A nanobody against a Bacillus atrophaeus lactamase

Here is our target, a lactamase from Bacillus atrophaeus: MTAKLAKEYGYPSPNPTLDVKPVMKVGNTVIEAFYPGEGHSSDNITVWLPQYNLLFGGCFIKSLDAKDLGNLSDANVEQWDESVKKVIEKYPDVKTVVPGHGNWGDESLIFHTIDLIKQHTHKKS

And here is the nanobody we start from: DVQLQASGGGSVQAGGSLRLSCVASQNTISDYILGWYRQVPGSQRERVALISKYVASYAGSVEGRFTISRDNAKNSIYLQMNNLKPEDSAVYYCRARRTSQYWGQGTQVTVSS

The two are predicted to dock like this:
Amino acid sequence: MTAKLAKEYGYPSPNPTLDVKPVMKVGNTVIEAFYPGEGHSSDNITVWLPQYNLLFGGCFIKSLDAKDLGNLSDANVEQWDESVKKVIEKYPDVKTVVPGHGNWGDESLIFHTIDLIKQHTHKKS
Amino acid sequence: DVQLQASGGGSVQAGGSLRLSCVASQNTISDYILGWYRQVPGSQRERVALISKYVASYAGSVEGRFTISRDNAKNSIYLQMNNLKPEDSAVYYCRARRTSQYWGQGTQVTVSS
Repeated sequence: MTAKLAKEYGYPSPNPTLDVKPVMKVGNTVIEAFYPGEGHSSDNITVWLPQYNLLFGGCFIKSLDAKDLGNLSDANVEQWDESVKKVIEKYPDVKTVVPGHGNWGDESLIFHTIDLIKQHTHKKS
Repeated sequence: DVQLQASGGGSVQAGGSLRLSCVASQNTISDYILGWYRQVPGSQRERVALISKYVASYAGSVEGRFTISRDNAKNSIYLQMNNLKPEDSAVYYCRARRTSQYWGQGTQVTVSS
């Protein structure tokens, strides 16, 4: 679902020519894509289902039992925490968060992800 | 297991201040995501403020008026509430979250106009 939805939403670049709208319906379900900025990759998106207060975070969001950021080969660690903060601001009513790997949970996954990013940047020297 | 004891609630007039406290039974809350939530009867419990190791965040309705803090040495979480409004009246619950979660028993805040 997430990969398919990303193809159907508007392009996150400043030149959105042939884009679909970021909000769509699949059956009776409303779906919203959001590009919060660079993080796990330069083009990571989240998918929000407002009817369920449900956020699909992909690898951009880490599970509570994750102890590190995982594969960083495409990551922008310097911007990732600011990008995650935009998700907090956009979805203050989130109840359920699904990470790319590991167990789903509540909004705490979003805060844990910021902590992992900050922990990583504090350890670099 | 973490046991949380909330206190500091009470009645104040609008514009007043209160400080809520929540004391944990365990000396290991430093790794928890800590928070304050509130609930009025008939409504869902709503997030007021969260604090992790590196970041704090607030509901828009309380930003600039409320401050969450933690004192790991005292195993305590605080919520400083300034410029209180009648709509802030609720039972306030503290929470400690990691892979499991633990809630305090709640403390009533009543703000009269």

We number sequentially along each chain, without an antibody numbering scheme. Every structure and binding effect we discuss is inferred by computation, not observed in an experiment.

The site is a helical face of the target and its neighbouring loops. The nanobody's CDR2 lies against target Phe111, Ile114 and Asp115, while CDR3 reaches the acidic Asp106 and Glu107 and the loop carrying Leu64 and Asp65. We compare each trial with the best design so far, the parent sequence, and mutations are always in the binder.

We begin with S57N, and the binder bearing it is predicted to engage the target more tightly than the parent sequence does. In CDR2, Asn57 rests against target Phe111 just as the serine did, and nearby binder Val55 gains contact with target Lys118. The loop may settle a little differently, though the contacts give no clear explanation. S57N is carried forward.

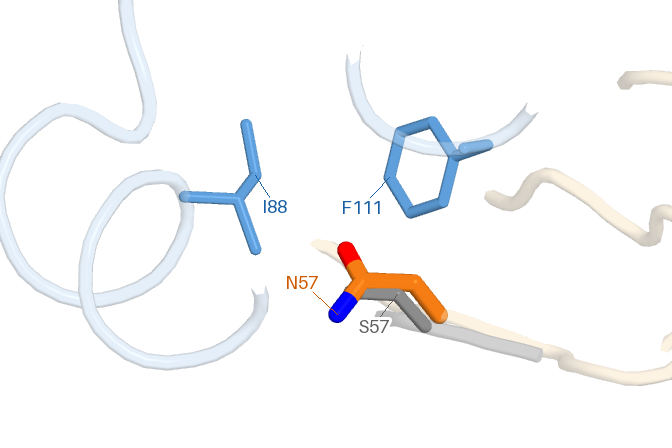
S57N beside target Ile88 and Phe111, with the old side chain gray, the new one orange and target residues blue. In every panel, a dashed line is a polar contact in that particular model; the text counts only contacts that most of the models share.

Next we assess S52H, whose computed binding is far weaker than the parent's. Binder Ser52, also in CDR2, hydrogen bonds to target Asp115. With histidine there is no reliable model of the complex, perhaps because the ring needs more room than the site offers.

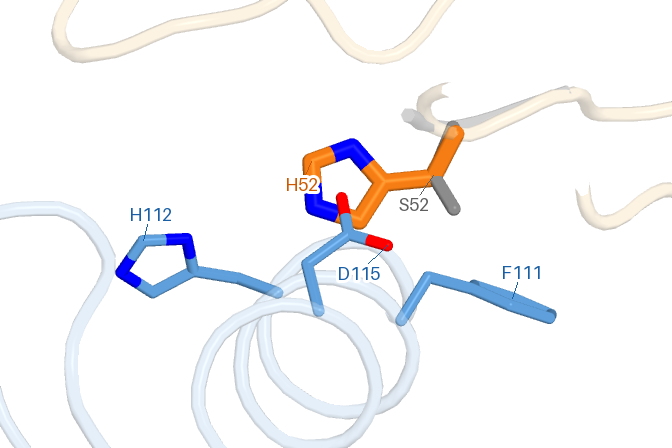
S52H laid onto the parent's pose, with target Phe111, His112 and Asp115.

What S52Y produces is much weaker predicted binding. Tyrosine has a hydroxyl, as serine does, but holds it much farther from the backbone, probably too far to recreate the bond to target Asp115. Its binding arrangement is uncertain too.

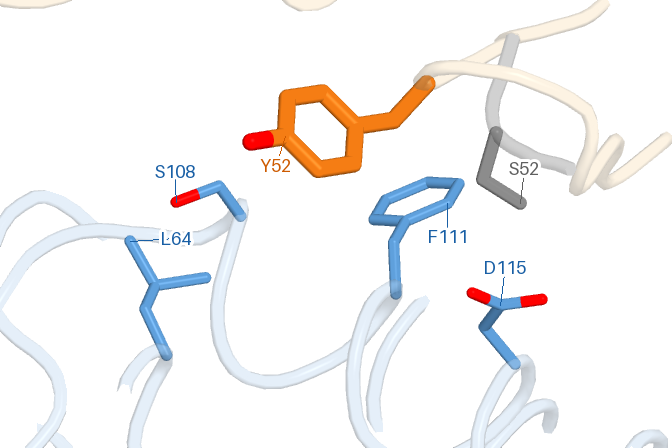
S52Y with target Leu64, Ser108, Phe111 and Asp115.

With R95Y, the binder is expected to hold the target less tightly than the parent does. In CDR3, Arg95 forms salt bridges with target Asp106 and Glu107 and a hydrogen bond to Ser108. Tyrosine manages only a hydrogen bond to Asp106, and binder Thr99 loses touch with target Asp65. An acidic patch presumably prefers the positive charge.

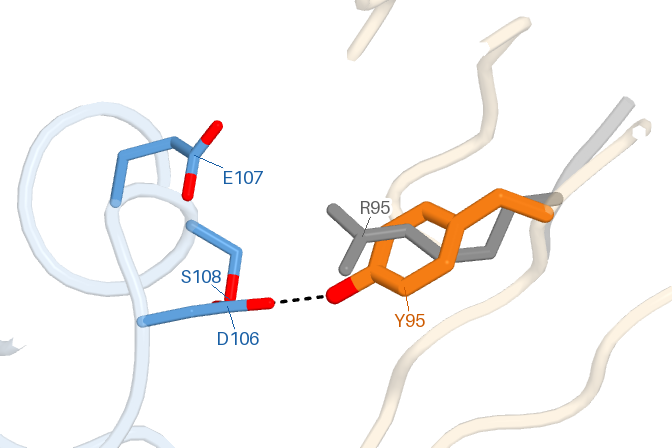
R95Y with target Asp106, Glu107 and Ser108.

Now take L50D, Y54A and V55H together, where modelled binding is far weaker than the parent's. In CDR2, Leu50 lies against target Glu107 and Phe111, Tyr54 against Asp115, Lys118 and Gln119, and Val55 against Ile114 and Lys118. The variant cannot be placed with confidence. An acid beside Glu107 or the missing tyrosine ring could hurt, but we cannot separate the effects.

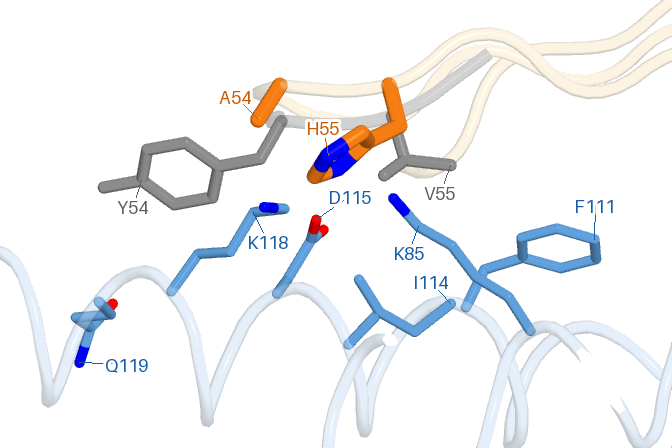
V55H and Y54A laid onto the parent's pose, with target Phe111, Ile114, Asp115, Lys118 and Gln119.

The combination of K53D, Y54I and R95N gives much weaker computed binding. Binder Lys53 and Tyr54 hydrogen bond to target Asp115 through their backbones, and Arg95 pairs with the acidic patch. No dependable pose emerges. Removing positive charges and adding a negative one plausibly suits this surface poorly, though no single mutation can be blamed.

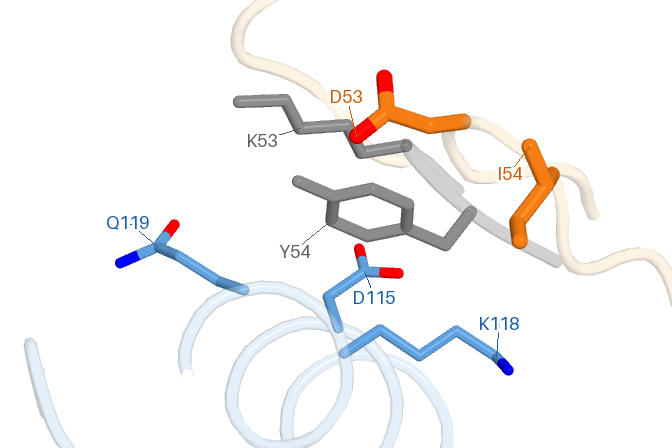
Y54I and K53D laid onto the parent's pose, with target Asp115, Lys118 and Gln119.

The binder bearing L50M, Y54H and T99P is predicted to engage the target less tightly than the parent. Met50 keeps leucine's contacts and adds target Ser108, while Pro99 in CDR3 touches Leu64 instead of Asp65. His54 keeps the backbone bond to Asp115 but loses Gln119, and binder Val55 loses Lys118. Elsewhere, binder Arg47 gains a salt bridge to target Glu107, and binder Arg98 a hydrogen bond to His112. The looser CDR2 packing may outweigh those gains.

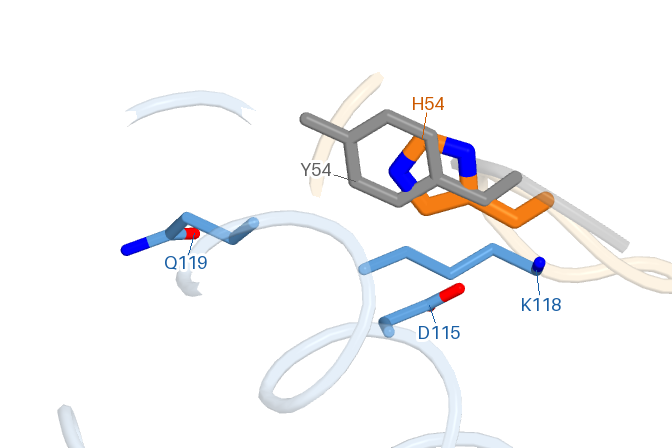
Y54H with target Asp115, Lys118 and Gln119.

For Q101L, predicted binding is on par with the parent's. Gln101 in CDR3 only grazes target Asp106, and leucine makes no lasting contact, so there seems little to lose or gain. We keep the glutamine.

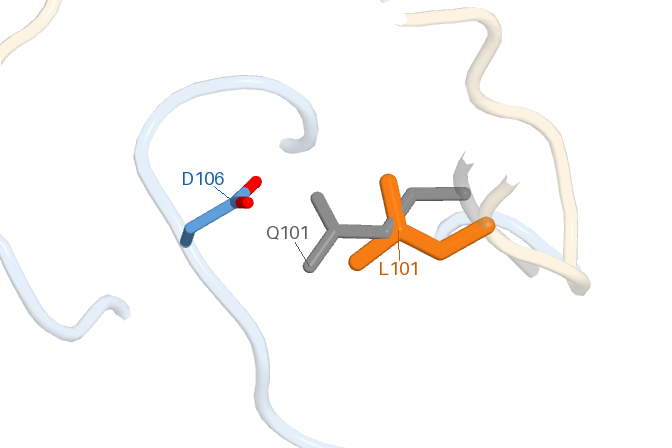
Q101L with target Asp106.

What S52R, R95V and R98K produce together is far weaker modelled binding. The pose is uncertain, so we reason from the parent. Binder Arg98 only brushes target Leu64, whereas Ser52 bonds to Asp115 and Arg95 to the acidic patch. Those two are the likelier causes, since each has already proved sensitive alone.

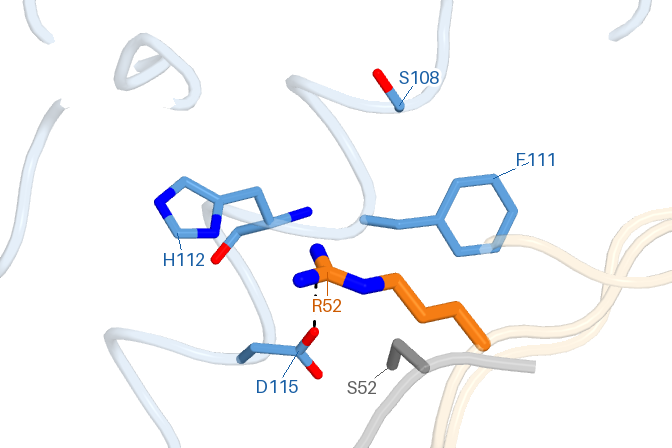
S52R with target Ser108, Phe111, His112 and Asp115.

With R98L, the binder is expected to hold the target about as tightly as the parent does. Arginine and leucine both skim target Leu64, suggesting that this CDR3 side chain contributes little. The parent stays as it is.

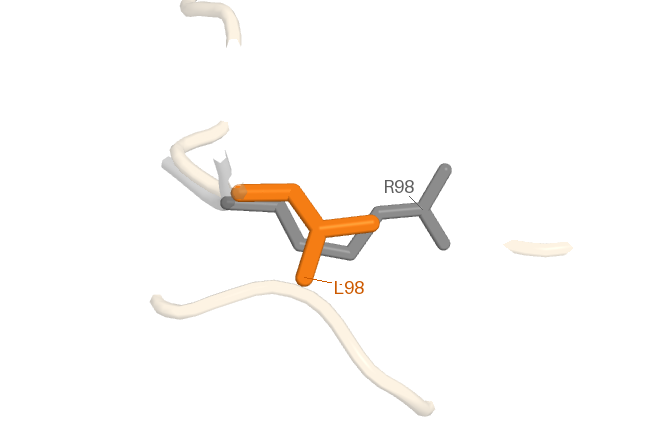
R98L, with no target residue close enough to be drawn.

We turn to S52E, whose computed binding is far weaker than the parent's. Glutamate puts a longer, negative side chain where serine bonded to target Asp115, and no convincing complex results. Repulsion may contribute, but neutral replacements also fared badly, so size is the more general explanation.

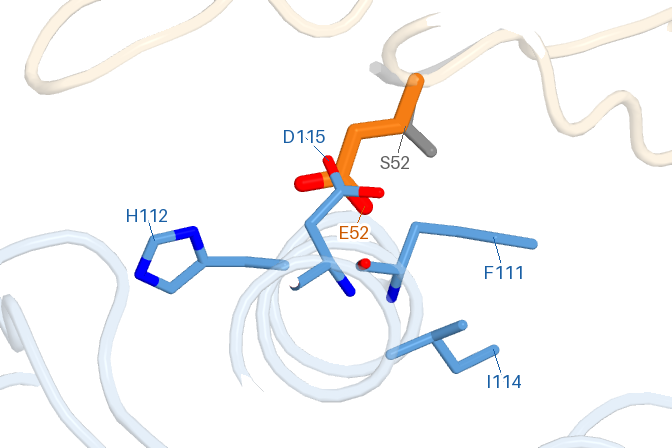
S52E laid onto the parent's pose, with target Phe111, His112, Ile114 and Asp115.

What R95H produces is weaker predicted binding. Histidine keeps none of arginine's bonds to target Asp106, Glu107 and Ser108, and binder Thr99 again loses target Asp65. Being shorter and mostly uncharged, histidine probably lacks both the reach and the attraction.

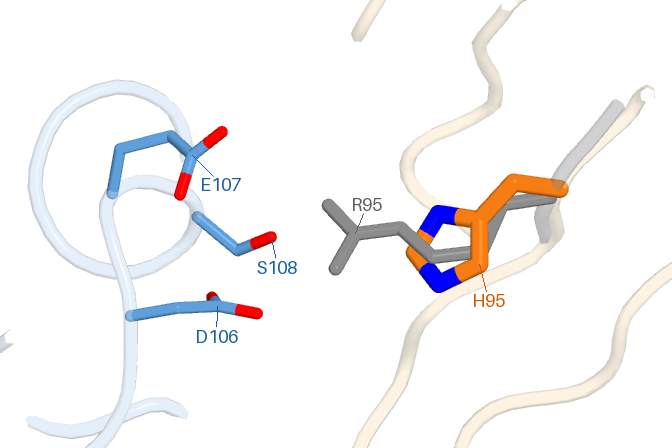
R95H with target Asp106, Glu107 and Ser108.

The binder bearing L50E, V55P and R98Y is modelled to engage the target far less tightly than the parent, and its placement is unresolved. Glutamate replaces the leucine lying against target Glu107 and Phe111, proline replaces the valine against Ile114 and Lys118, and tyrosine takes the peripheral spot near Leu64. Charge repulsion or a distorted CDR2 could be responsible, but neither is isolated here.

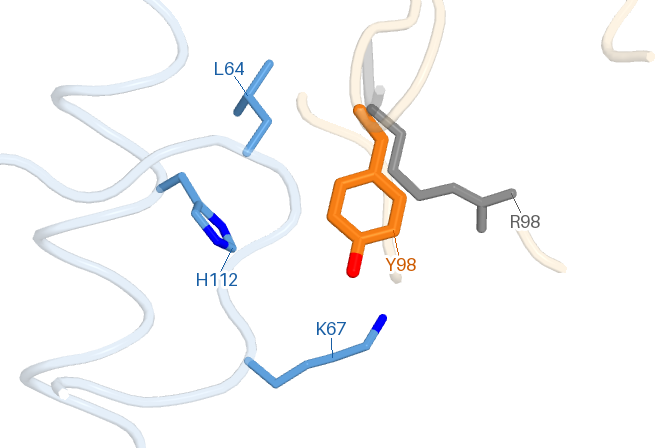
R98Y laid onto the parent's pose, with target Leu64, Lys67 and His112.

For S52K, expected binding is much weaker than the parent's. You might think lysine could trade serine's hydrogen bond to target Asp115 for a salt bridge, yet no trustworthy pose appears. Both charges now fare badly here, which again points to a lack of room.

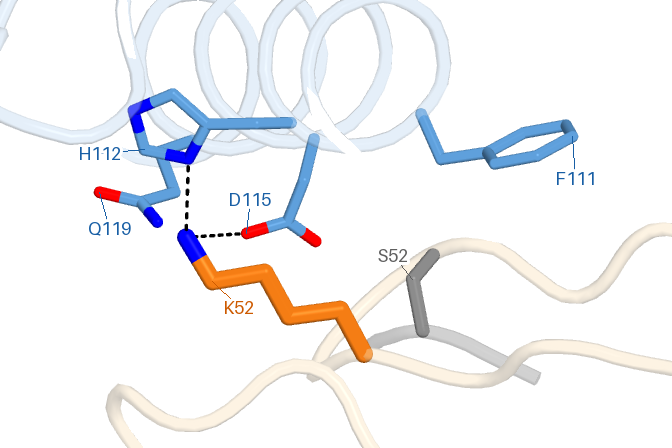
S52K with target Phe111, His112, Asp115 and Gln119.

Together, Y54F, V55F and T99V produce tighter predicted binding. Phe54 keeps tyrosine's contacts with target Asp115, Lys118 and Gln119, and Val99 lies against Asp65 as threonine did. Where Val55 touched Ile114 and Lys118, Phe55 spreads across Lys85, Ile88, Phe111 and Ile114. Binder Ser52 gains contact with target Phe111, while binder Arg97 loses its salt bridge to Asp106. A ring covering a largely hydrophobic patch is an appealing explanation, but the gain belongs to the set, and all three are carried forward.

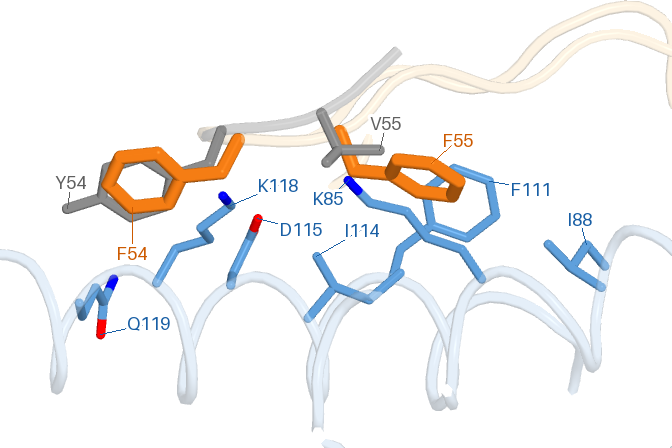
V55F and Y54F with target Lys85, Ile88, Phe111, Ile114, Asp115, Lys118 and Gln119.

With L50K, the binder is predicted to engage the target less tightly than this new parent does. Lysine keeps leucine's packing against target Glu107 and Phe111, adding a salt bridge to Glu107 and a hydrogen bond to Ser108. Meanwhile, binder Arg95 loses its own bond to Ser108. The new bonds may not repay the cost of burying a charge and competing with the arginine.

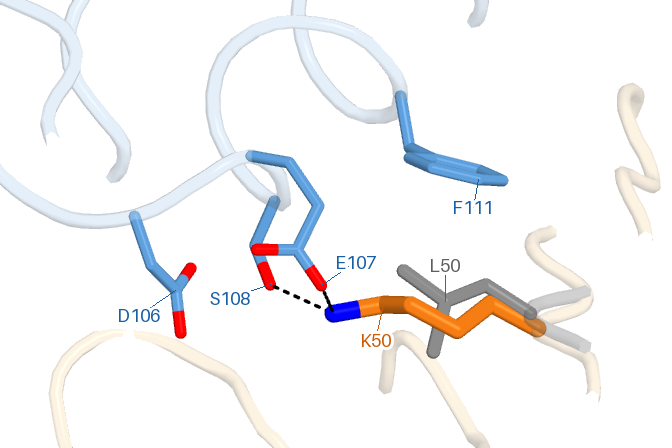
L50K with target Asp106, Glu107, Ser108 and Phe111.

Then we assess F55K, whose computed binding is far weaker than the parent's. The ring that covered target Lys85, Ile88, Phe111 and Ile114 gives way to a charged chain, and the pose becomes unreliable. Lysine likely suits neither the hydrophobic surface nor the like charge on Lys85.

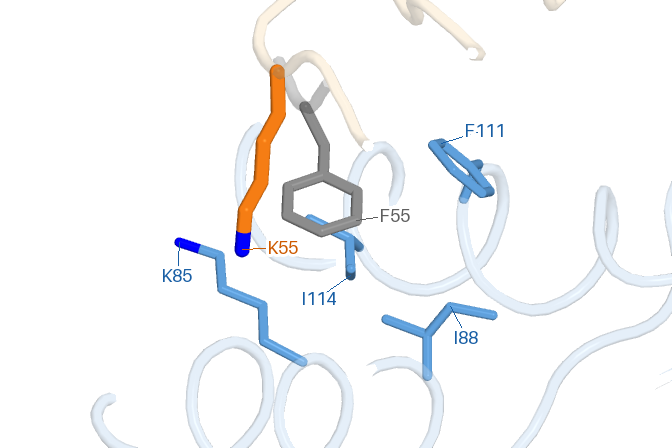
F55K laid onto the parent's pose, with target Lys85, Ile88, Phe111 and Ile114.

The best design overall carries Y54F, V55F, S57N and T99V, and it is predicted to bind far better than the start, with a confidently modelled interface. Here is its sequence: DVQLQASGGGSVQAGGSLRLSCVASQNTISDYILGWYRQVPGSQRERVALISKFFANYAGSVEGRFTISRDNAKNSIYLQMNNLKPEDSAVYYCRARRVSQYWGQGTQVTVSS

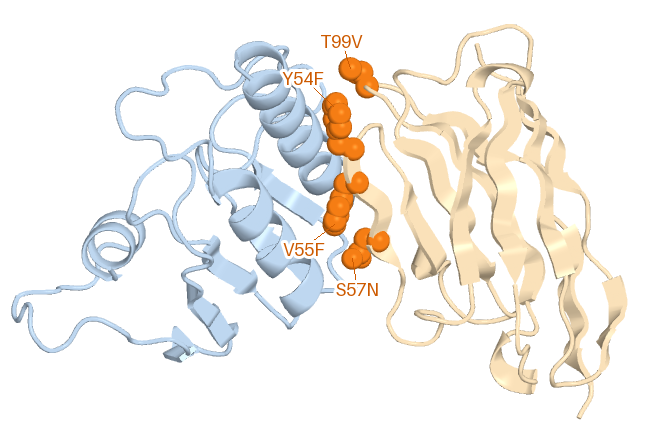
The final complex, with the target pale blue, the binder pale orange and side chains that differ from the start as orange spheres.

So what does this target want? The predictions favor hydrophobic cover around its Phe111, supplied by binder Ile33, Leu50 and Phe55, with Asn57 alongside. At target Asp115, they favor the small Ser52 and backbone hydrogen bonds from binder positions 53 and 54, with phenylalanine or tyrosine at 54. At the acidic patch, they favor Arg95 facing target Asp106, while framework Tyr37 and Arg47 meet Glu107. Binder positions 98 and 101 seem more forgiving, as each tolerates leucine.

By the same predictions, we should avoid enlarging Ser52, replacing Arg95, or putting lysine at 50 or 55. Acids at 50 are suspect too, though they were tried only in combination. And an added salt bridge is no guarantee of tighter predicted binding.